Fitting an antibody Fv to a DUF3850 domain

The binder covers a patch of strands and loops on a DUF3850 domain-containing protein from an unclassified Pseudoalteromonas, where charged side chains lie beside aromatic and aliphatic ones. Nothing here is measured: the structures and outcomes are all computed predictions.

Target: MTTHRLKIAPEYFGLVSVGMKTAEVRLNDRNYREHDYLYLCEFKNNEYTGRTVLVQVTHVLSSDEFPSGLKDGYCVLSFDIACVHFKFRG

Starting Fv: VH: EVQLVESGGGVVQPGGSLRLSCAASGFTFSNYDMSWIRQAPGKGLEWVSGIDFIILRIYYRDSVKGRFTISRDNSRKTLYLQMNSLRAEDTAVYYCARVEEIDDDRGYIDYWGQGTTVTVSS VL: DIVMTQTPLSLPVTPGEPASISCRSNQDLRIPDDEIALEWYLQKPGQSPRLLIYKASNRFSGVPDRFSGSGAGTDFTLRISRVEAEDVGVYYCMQSKLQPHTFGQGTKVDIK

Here is the predicted structure of the unmutated complex.
């Protein structure tokens, strides 16, 4: 399992942190796999806010599987919340 | 002015240990990923290890895994490299490097220290 | 690991003339937003390396405008429009896309 540190915009952070947003669309340049973690760090105005949410990838839909719906190289990462509400010092 | 000052280099026998330190100033140390890069005499640059500033994930090149330990102390603004079981091939100048973020947890080196020399010889 | 290959390995130059250094990766260095994870460094004699170009084409602060970077995908070029005596040293490309970060072998630029 690999943990990927990723930025997320505040509006999407809010939705992920309460379980309303359970997927992310990303370029799959990191070879995302099921059971990998995404450490989503809220990022606003070129700064980390200090809020984070940890999610675990449950499924990866590659552009190869649905080329008409996904730009080449992109994937949909489906995930569940693993741990909510971290603070870090920035 | 960003400054990175390495120390702790020296001459050591094979199998020995050294601890390198890098004192950082001129920037908010806790906001940056950090790396160690080395250069053997007359050779090119080689990335050794890196440490994340948010999740503190640690990376090593394969040839040093299990022998080297990177760490950081944000309160002291210091990066460390504990080097154990040293080999002749570890002989190099070791550079402390600050990593400027470009894409999530990716980054490039924007500032380098002056280096500290490690010599492993019998 | 991503392998970075530089050519030439040695580049004798005459001050005032242009110079080019090539860097090739064995994997695509594109990252999101059409950015490229490729850097150029210069190590002058007796000095630490310093950053010249980041993300393939962006000059770092304080780097003279005679230095430029270009390229896409796997093929990259550092260009010096008019070489000066202070430009001697070893130039390295580096990929910043995947860990471990990897460097080219270096190109030694020297006055002939």
């Amino acid at each position: 399992m690999t943990t990927h540190r990723l930025k997320i915009a505040p509006e999407y952070f809010g939705l992920v942190s309460v379980g309303m947003k359970t997927a992310e669309v990303r370029l799959n340049d990191r070879n995302y796999r099921e059971h990998d973690y995404l450490y989503l760090c809220e990022f606003k105005n070129n700064e980390y806010t200090g809020r984070t949410v940890l999610v675990q990838v449950t499924h990866v839909l590659s552009s190869d599987e649905f080329p008409s719906g996904l730009k080449d190289g992109y994937c949909v990462l489906s995930f569940d919340i693993a741990c909510v509400h971290f603070k870090f010092r920035g | 002015e960003v400054q990175l000052v390495e120390s702790g280099g020296g001459v050591v026998q094979p199998g020995g240990s050294l601890r390198l330190s890098c004192a950082a100033s001129g920037f908010t140390f806790s906001n940056y990923d950090m790396s160690w890069i080395r250069q053997a005499p007359g050779k090119g640059l080689e990335w050794v290890s890196g440490i994340d500033f948010i999740i503190l994930r640690i990376y090593y090149r394969d040839s040093v895994k299990g022998r080297f330990t990177i760490s950081r102390d944000n309160s002291r603004k210091t990066l460390y490299l504990q080097m154990n079981s040293l080999r002749a091939e570890d002989t190099a100048v070791y550079y402390c490097a600050r990593v400027e973020e470009i894409d999530d947890d990716r980054g490039y080196i924007d500032y380098w220290g002056q280096g500290t020399t490690v010599t492993v010889s019998s | 690991d991503i392998v970075m290959t530089q050519t030439p390995l040695s580049l004798p130059v005459t001050p005032g003339e242009p110079a080019s250094i090539s860097c090739r990766s064995n994997q695509d260095l594109r990252i999101p937003d059409d950015e490229i994870a490729l850097e150029w460094y210069l190590q002058k004699p007796g000095q630490s390396p310093r950053l010249l170009i980041y993300k393939a084409s962006n000059r770092f602060s304080g780097v003279p405008d005679r230095f430029s970077g270009s390229g896409a995908g796997t093929d990259f070029t550092l260009r010096i429009s008019r070489v000066e005596a202070e430009d001697v040293g070893v130039y390295y490309c580096m990929q910043s896309k995947l860990q471990p970060h990897t460097f080219g072998q270096g190109t030694k630029v020297d006055i002939k």

H: and L: mark the binder's heavy and light chains, each numbered sequentially; unprefixed residues are the target's. Initially, CDR-H2 lies against Arg5, Tyr39 and Tyr48, CDR-H3 meets Arg5, Lys7, Arg26 and Arg30, and the light chain touches Leu27 and Asp29. Each step mutates the parent, the best design so far, and only an improvement is carried forward.

1. Q: Is H:Asn31Ile with H:Asp104Glu and L:Lys97Phe a predicted gain, loss or neutral change for binding? A: Neutral. The longer H:Glu104 keeps the salt bridges to Arg26 and Arg30, suggesting room for either acid. H:Ile31 gives up a faint touch on Gly90, and L:Phe97 only grazes Asp29, where the lysine packed.

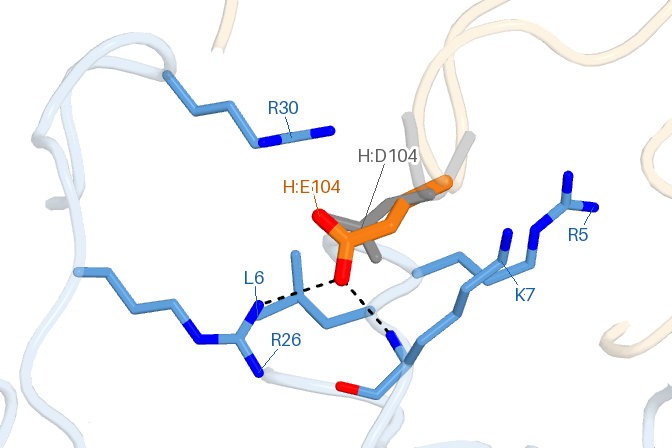
H:Asp104Glu among Arg5, Lys7, Arg26 and Arg30, with the old side chain gray, the new one orange and target residues blue. The close-ups each come from a single predicted structure, whose polar contacts are dashed; the description keeps to bonds found in a majority of the models.

2. Q: What is the predicted verdict on H:Ser30Glu, H:Asp33Glu and H:Asp52Leu? A: Strongly unfavourable, with no reliable pose. In the parent, H:Ser30 has no steady contact, while both aspartates form salt bridges with Arg5. Lengthening one acid and removing the other probably disrupts that pairing.

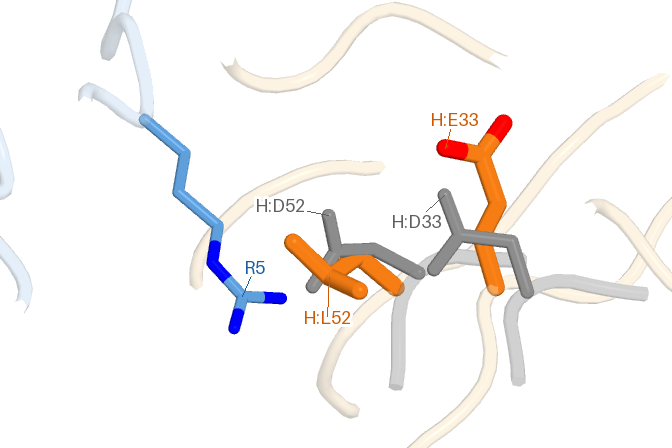
H:Asp52Leu and H:Asp33Glu beside Arg5.

3. Q: Are H:Ser30Thr, H:Glu101Val and H:Asp104Asn predicted to help, hurt or do neither? A: They hurt, and the binder's placement becomes uncertain. The parent's H:Glu101 pairs with Arg5 and Lys7, and H:Asp104 with Arg26 and Arg30. Valine and asparagine offer these basic residues no charge, a likely reason for the loss.

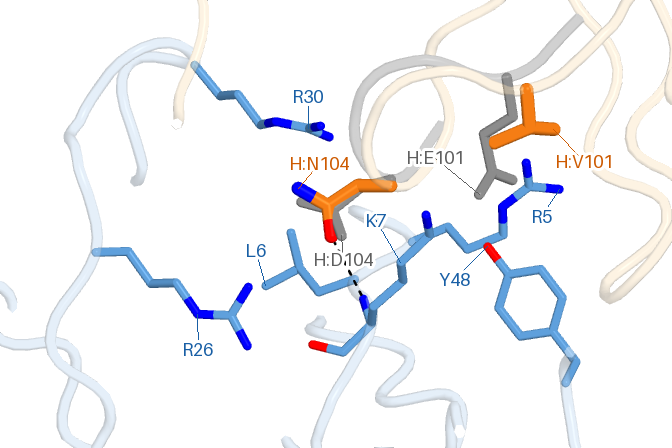
H:Asp104Asn and H:Glu101Val near Arg5, Lys7, Arg26 and Arg30.

4. Q: How should H:Ser30Gly, L:Arg30Tyr and L:Pro32Glu be labelled for predicted binding? A: Neutral. L:Glu32 rests on Leu27 as the proline did, L:Tyr30 brushes Asp29 as the arginine did, and H:Gly30 makes no lasting contact.

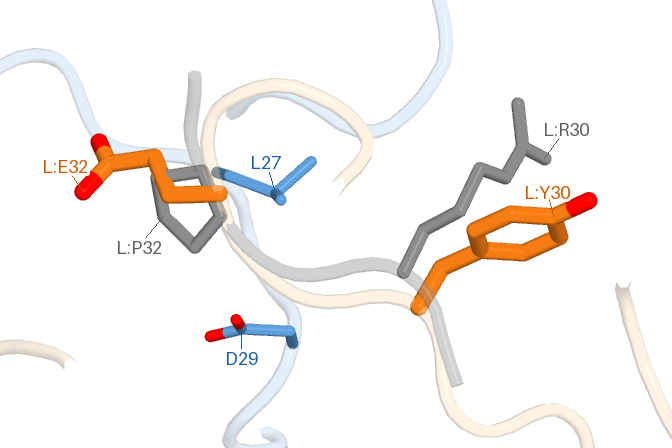
L:Pro32Glu and L:Arg30Tyr beside Leu27 and Asp29.

5. Q: What verdict do H:Asp103Gly and L:Pro32Glu get? A: Favourable; predicted binding rises, and this becomes the parent. H:Asp103 paired with Arg30 but sat near the like-charged Asp29. Glycine drops both interactions and hydrogen-bonds to Lys7 through its backbone, while L:Glu32 only skims Leu27 and Asp29. Relieved repulsion may contribute, though neither mutation is tested alone.

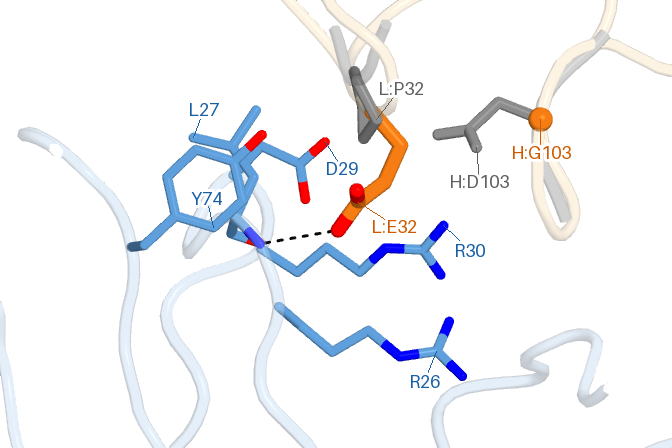
L:Pro32Glu and H:Asp103Gly near Leu27, Asp29 and Arg30.

6. Q: How do H:Phe53Leu, H:Ile54Leu and L:Ile31Val rate for predicted binding? A: They hurt badly, leaving no dependable pose. H:Phe53 and H:Ile54 pack against Arg5 and Tyr48 in the parent, the isoleucine also reaching Cys41, whereas L:Ile31 hardly touches the target. Leucine is hydrophobic too, so shape may matter here.

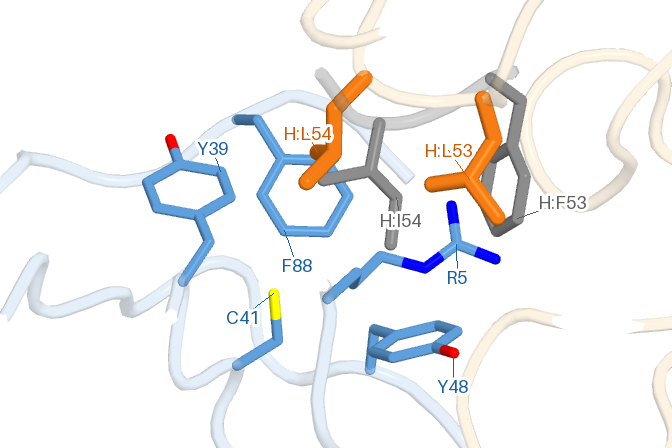
H:Ile54Leu and H:Phe53Leu near Arg5, Cys41 and Tyr48.

7. Q: Do H:Asp104Glu, H:Asp105Lys and L:Glu32Trp make a gain, a loss or no difference? A: A large predicted loss, without a trustworthy pose. H:Asp105 packed on Arg5 and paired with Arg30, so lysine would put a positive charge among arginines. H:Glu104 is tolerated in step 1, which casts more suspicion on the lysine or the bulky tryptophan.

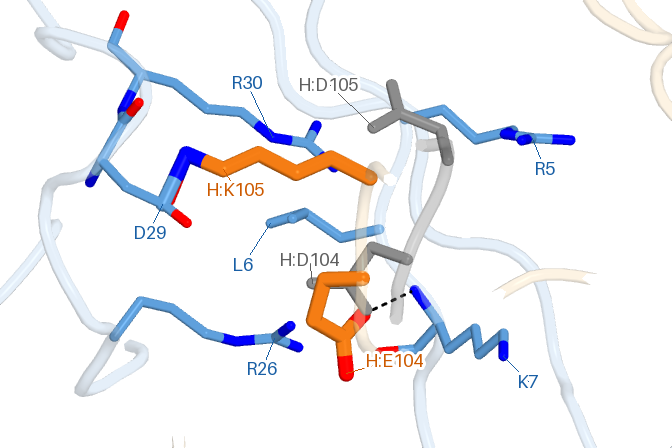
H:Asp104Glu and H:Asp105Lys near Arg5, Arg26 and Arg30.

8. Q: What is the verdict on H:Gly103Asp with L:Arg30Leu? A: Unfavourable; predicted binding falls. The aspartate regains Arg30 but again crowds Asp29, and the backbone bond to Lys7 goes, as does H:Asp104's bridge to Arg26. This fits step 5, although L:Leu30 also forfeits the arginine's packing on Leu27 and hydrogen bond to the Asp72 backbone.

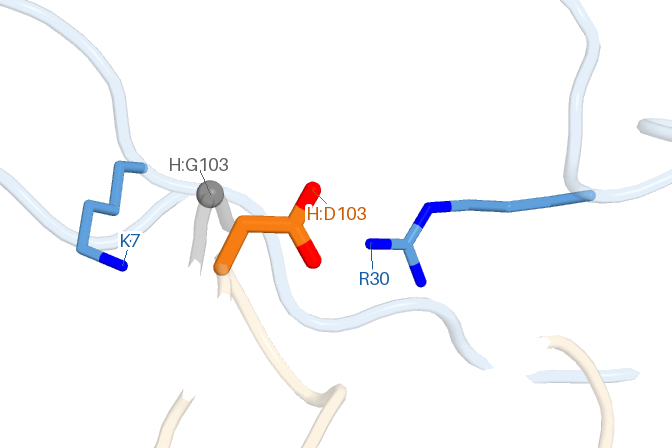
H:Gly103Asp near Lys7 and Arg30.

9. Q: Should H:Asp33Gln, H:Glu101His and L:Asp34Lys help, hurt or leave binding unchanged? A: They are predicted to hurt. H:Gln33 scarcely reaches Arg5, H:His101 trades Arg5, Lys7 and Tyr48 for packing on Phe43, and L:Lys34 loses the aspartate's pairing with Lys71. A new bridge from L:Glu32 to Arg26 apparently cannot offset the missing acids.

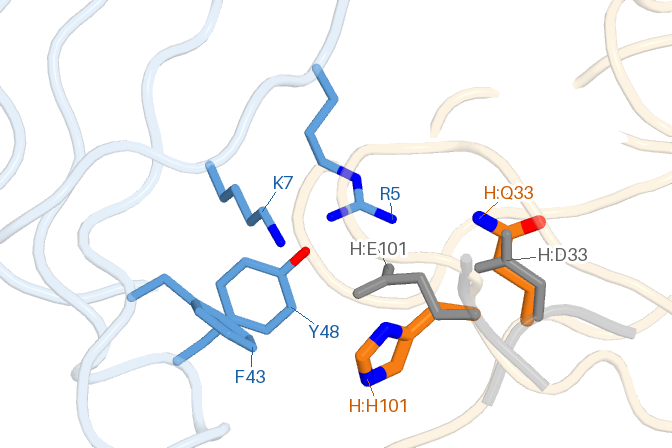
H:Glu101His and H:Asp33Gln near Arg5, Lys7, Phe43 and Tyr48.

10. Q: Which label fits H:Asp33Leu with H:Glu101Lys? A: A large predicted loss, with the pose unresolved. Both original acids pair with Arg5, and H:Glu101 also with Lys7. Leucine cannot form such a bridge, and lysine would be expected to repel both partners.

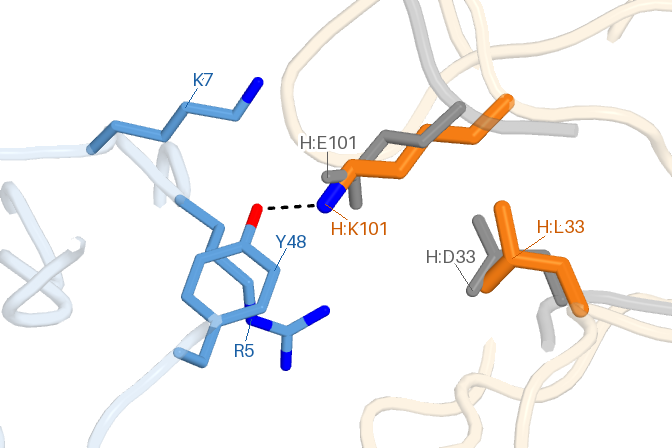
H:Glu101Lys and H:Asp33Leu near Arg5, Lys7 and Tyr48.

11. Q: What verdict goes to L:Arg30Tyr with L:His101Tyr? A: Favourable; predicted binding improves, making this the parent. The contacts do not explain why. L:Tyr30 loses the Asp72 bond and only brushes Leu27 and Asp29, and position L:101 has no steady contact before or after. L:Leu98 now packs on Arg30, but H:Asp104 and H:Asp105 lose their bridges to it.

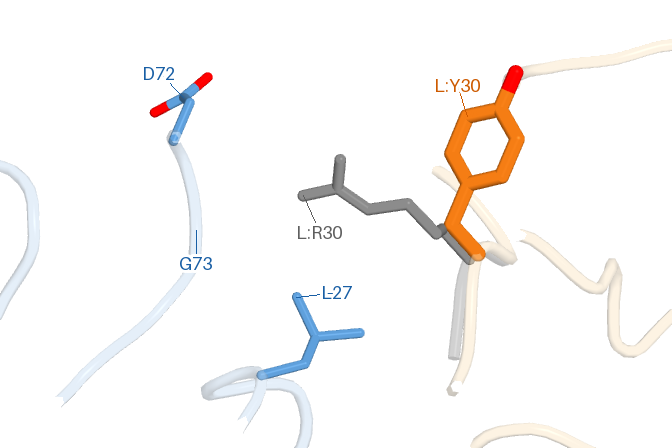
L:Arg30Tyr near Leu27, Asp72 and Gly73.

12. Q: Do H:Gly103Val and L:Ile31Ser help, hurt or neither? A: They hurt predicted binding severely. The backbone hydrogen bond at H:103 moves from Lys7 to Arg30, and H:Asp105 loses its bond to the Arg5 backbone. L:Ser31 remains as peripheral as the isoleucine. The loop may need glycine's small size or flexibility, though the serine could share the blame.

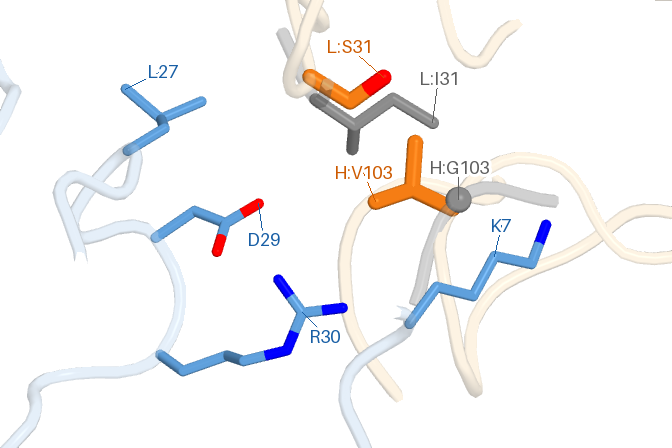
H:Gly103Val and L:Ile31Ser near Lys7, Leu27, Asp29 and Arg30.

13. Q: Is H:Arg57Gln with H:Glu100Lys a predicted gain, loss or neutral change? A: Neutral. Glutamine preserves the hydrogen bond to the Thr3 backbone, which apparently needs no charge. Neither residue at H:100 holds the target, and H:Asp105 recovers its bridge to Arg30.

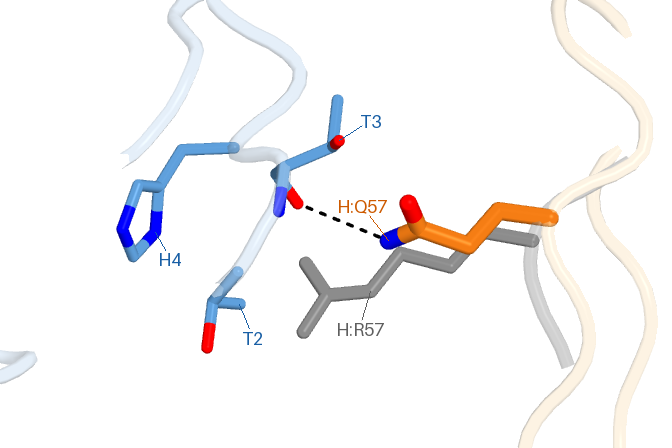
H:Arg57Gln beside Thr2, Thr3 and His4.

14. Q: How are H:Arg57Gln, H:Val99Leu and H:Ile102Tyr judged? A: Favourably; predicted binding goes up, and this is the new parent. H:Gln57 keeps the Thr3 bond, and the other positions make no steady contact before or after. Nearby, H:Asp105 pairs with Arg30, H:Arg106 bonds to the Asp29 backbone, and H:Asp104's backbone swaps Arg30 for Tyr48. The larger side chains may reshape CDR-H3 indirectly, but no mutation is isolated.

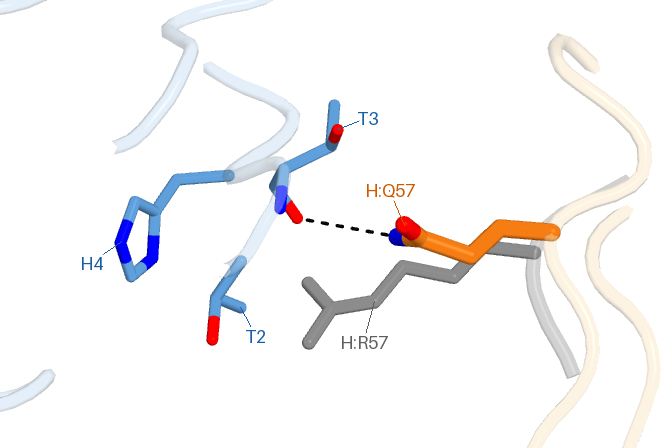
H:Arg57Gln with Thr2, Thr3 and His4.

15. Q: How does H:Asn31Lys with H:Glu100Lys rate? A: Neutral for predicted binding. The faint touch on Gly90 goes, and H:Asp105 switches its salt bridge from Arg30 to Arg5. Neither lysine engages the target, which may be why the added positive charge is tolerated.

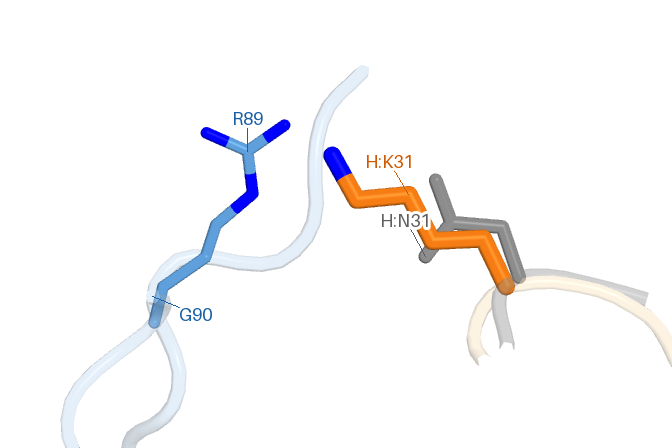
H:Asn31Lys near Arg89 and Gly90.

16. Q: What label do H:Ile55Phe, L:Glu32Asp and L:Lys97Tyr earn? A: A large predicted loss. H:Phe55 loses the isoleucine's packing on Tyr39. L:Glu32 by now packs on Leu27 and hydrogen-bonds to its backbone, which the shorter aspartate fails to do. L:Tyr97 bonds to the Asp29 backbone, but H:Arg106 loses its own bond there. Fit seems to suffer on both flanks.

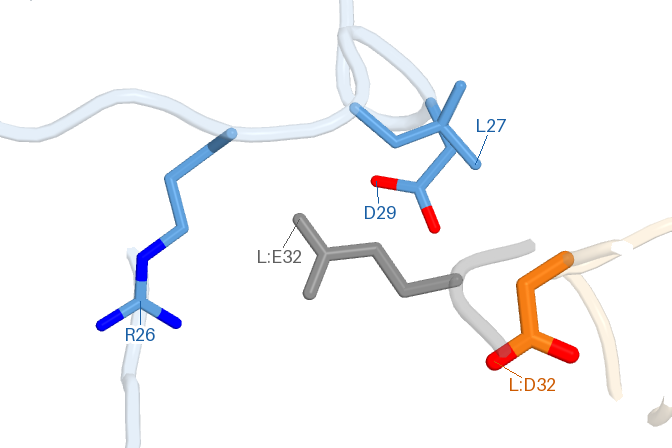
L:Glu32Asp beside Arg26, Leu27 and Asp29.

17. Q: What is the verdict on H:Asn31Lys, H:Ile58Lys and H:Glu100Lys? A: Neutral; predicted binding is flat. As in step 15, H:Asp105 turns from Arg30 to Arg5. Position H:58 has no steady contact as isoleucine or lysine, so it too seems able to take a positive charge.

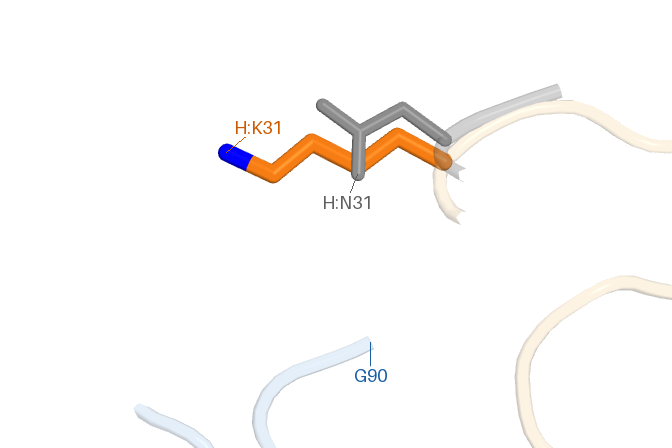
H:Asn31Lys near Gly90.

18. Q: Does H:Asp105Tyr with L:Lys97Leu help, hurt or neither? A: It hurts predicted binding greatly. H:Tyr105 still packs on Arg5 but cannot form the Arg30 salt bridge, L:Leu97 barely reaches Asp29, and H:Arg106 loses its bond to the Asp29 backbone. Together with step 7, this suggests that H:105 needs its acid, although it never changes alone.

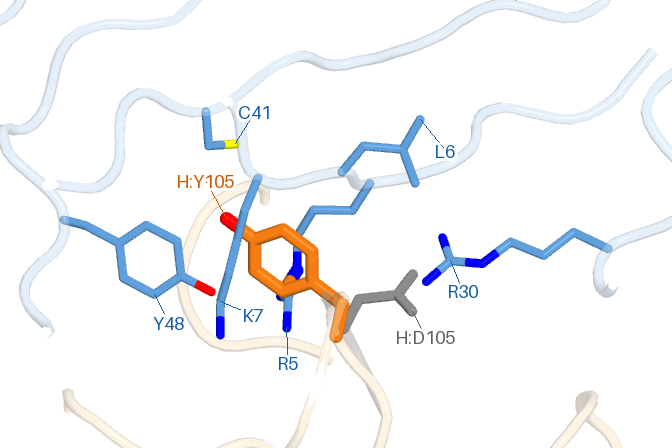
H:Asp105Tyr near Arg5, Lys7, Arg30 and Tyr48.

The best design comes from step 14, and has a confidently modelled interface and far better predicted binding than the start. It carries H:Arg57Gln, H:Val99Leu, H:Ile102Tyr, H:Asp103Gly, L:Arg30Tyr, L:Pro32Glu and L:His101Tyr.

Final Fv: VH: EVQLVESGGGVVQPGGSLRLSCAASGFTFSNYDMSWIRQAPGKGLEWVSGIDFIILQIYYRDSVKGRFTISRDNSRKTLYLQMNSLRAEDTAVYYCARLEEYGDDRGYIDYWGQGTTVTVSS VL: DIVMTQTPLSLPVTPGEPASISCRSNQDLYIEDDEIALEWYLQKPGQSPRLLIYKASNRFSGVPDRFSGSGAGTDFTLRISRVEAEDVGVYYCMQSKLQPYTFGQGTKVDIK

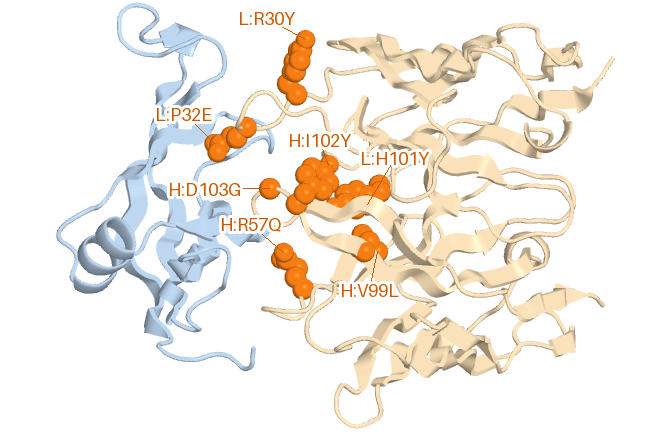
The final complex, with the target pale blue, the binder pale orange and side chains that differ from the start as orange spheres.

Because mutations come in groups, the advice for each position is an inference. The predictions favour acids facing the target's basic residues: H:Asp52 for Arg5, H:Glu101 for Arg5 and Lys7, an acid at H:104 for Arg26 and Arg30, and H:Asp105 for Arg30. H:Asp33 also seems worth keeping, although its early bridge to Arg5 is not among the final contacts.

Around these charges, they favour H:Phe53, H:Ile54 and H:Ile55 against Tyr48, Phe88 and Tyr39, glycine at H:103, and a hydrogen-bonding side chain at H:57 for Thr3. L:Glu32 meets Leu27, while H:Arg106 and L:Lys97 meet Asp29. They disfavour neutralising or reversing the interface acids, placing aspartate or valine at H:103, and reshaping the hydrophobic tip of CDR-H2. Added lysines appear tolerable at H:31, H:58 and H:100, where they make no steady contact with the target.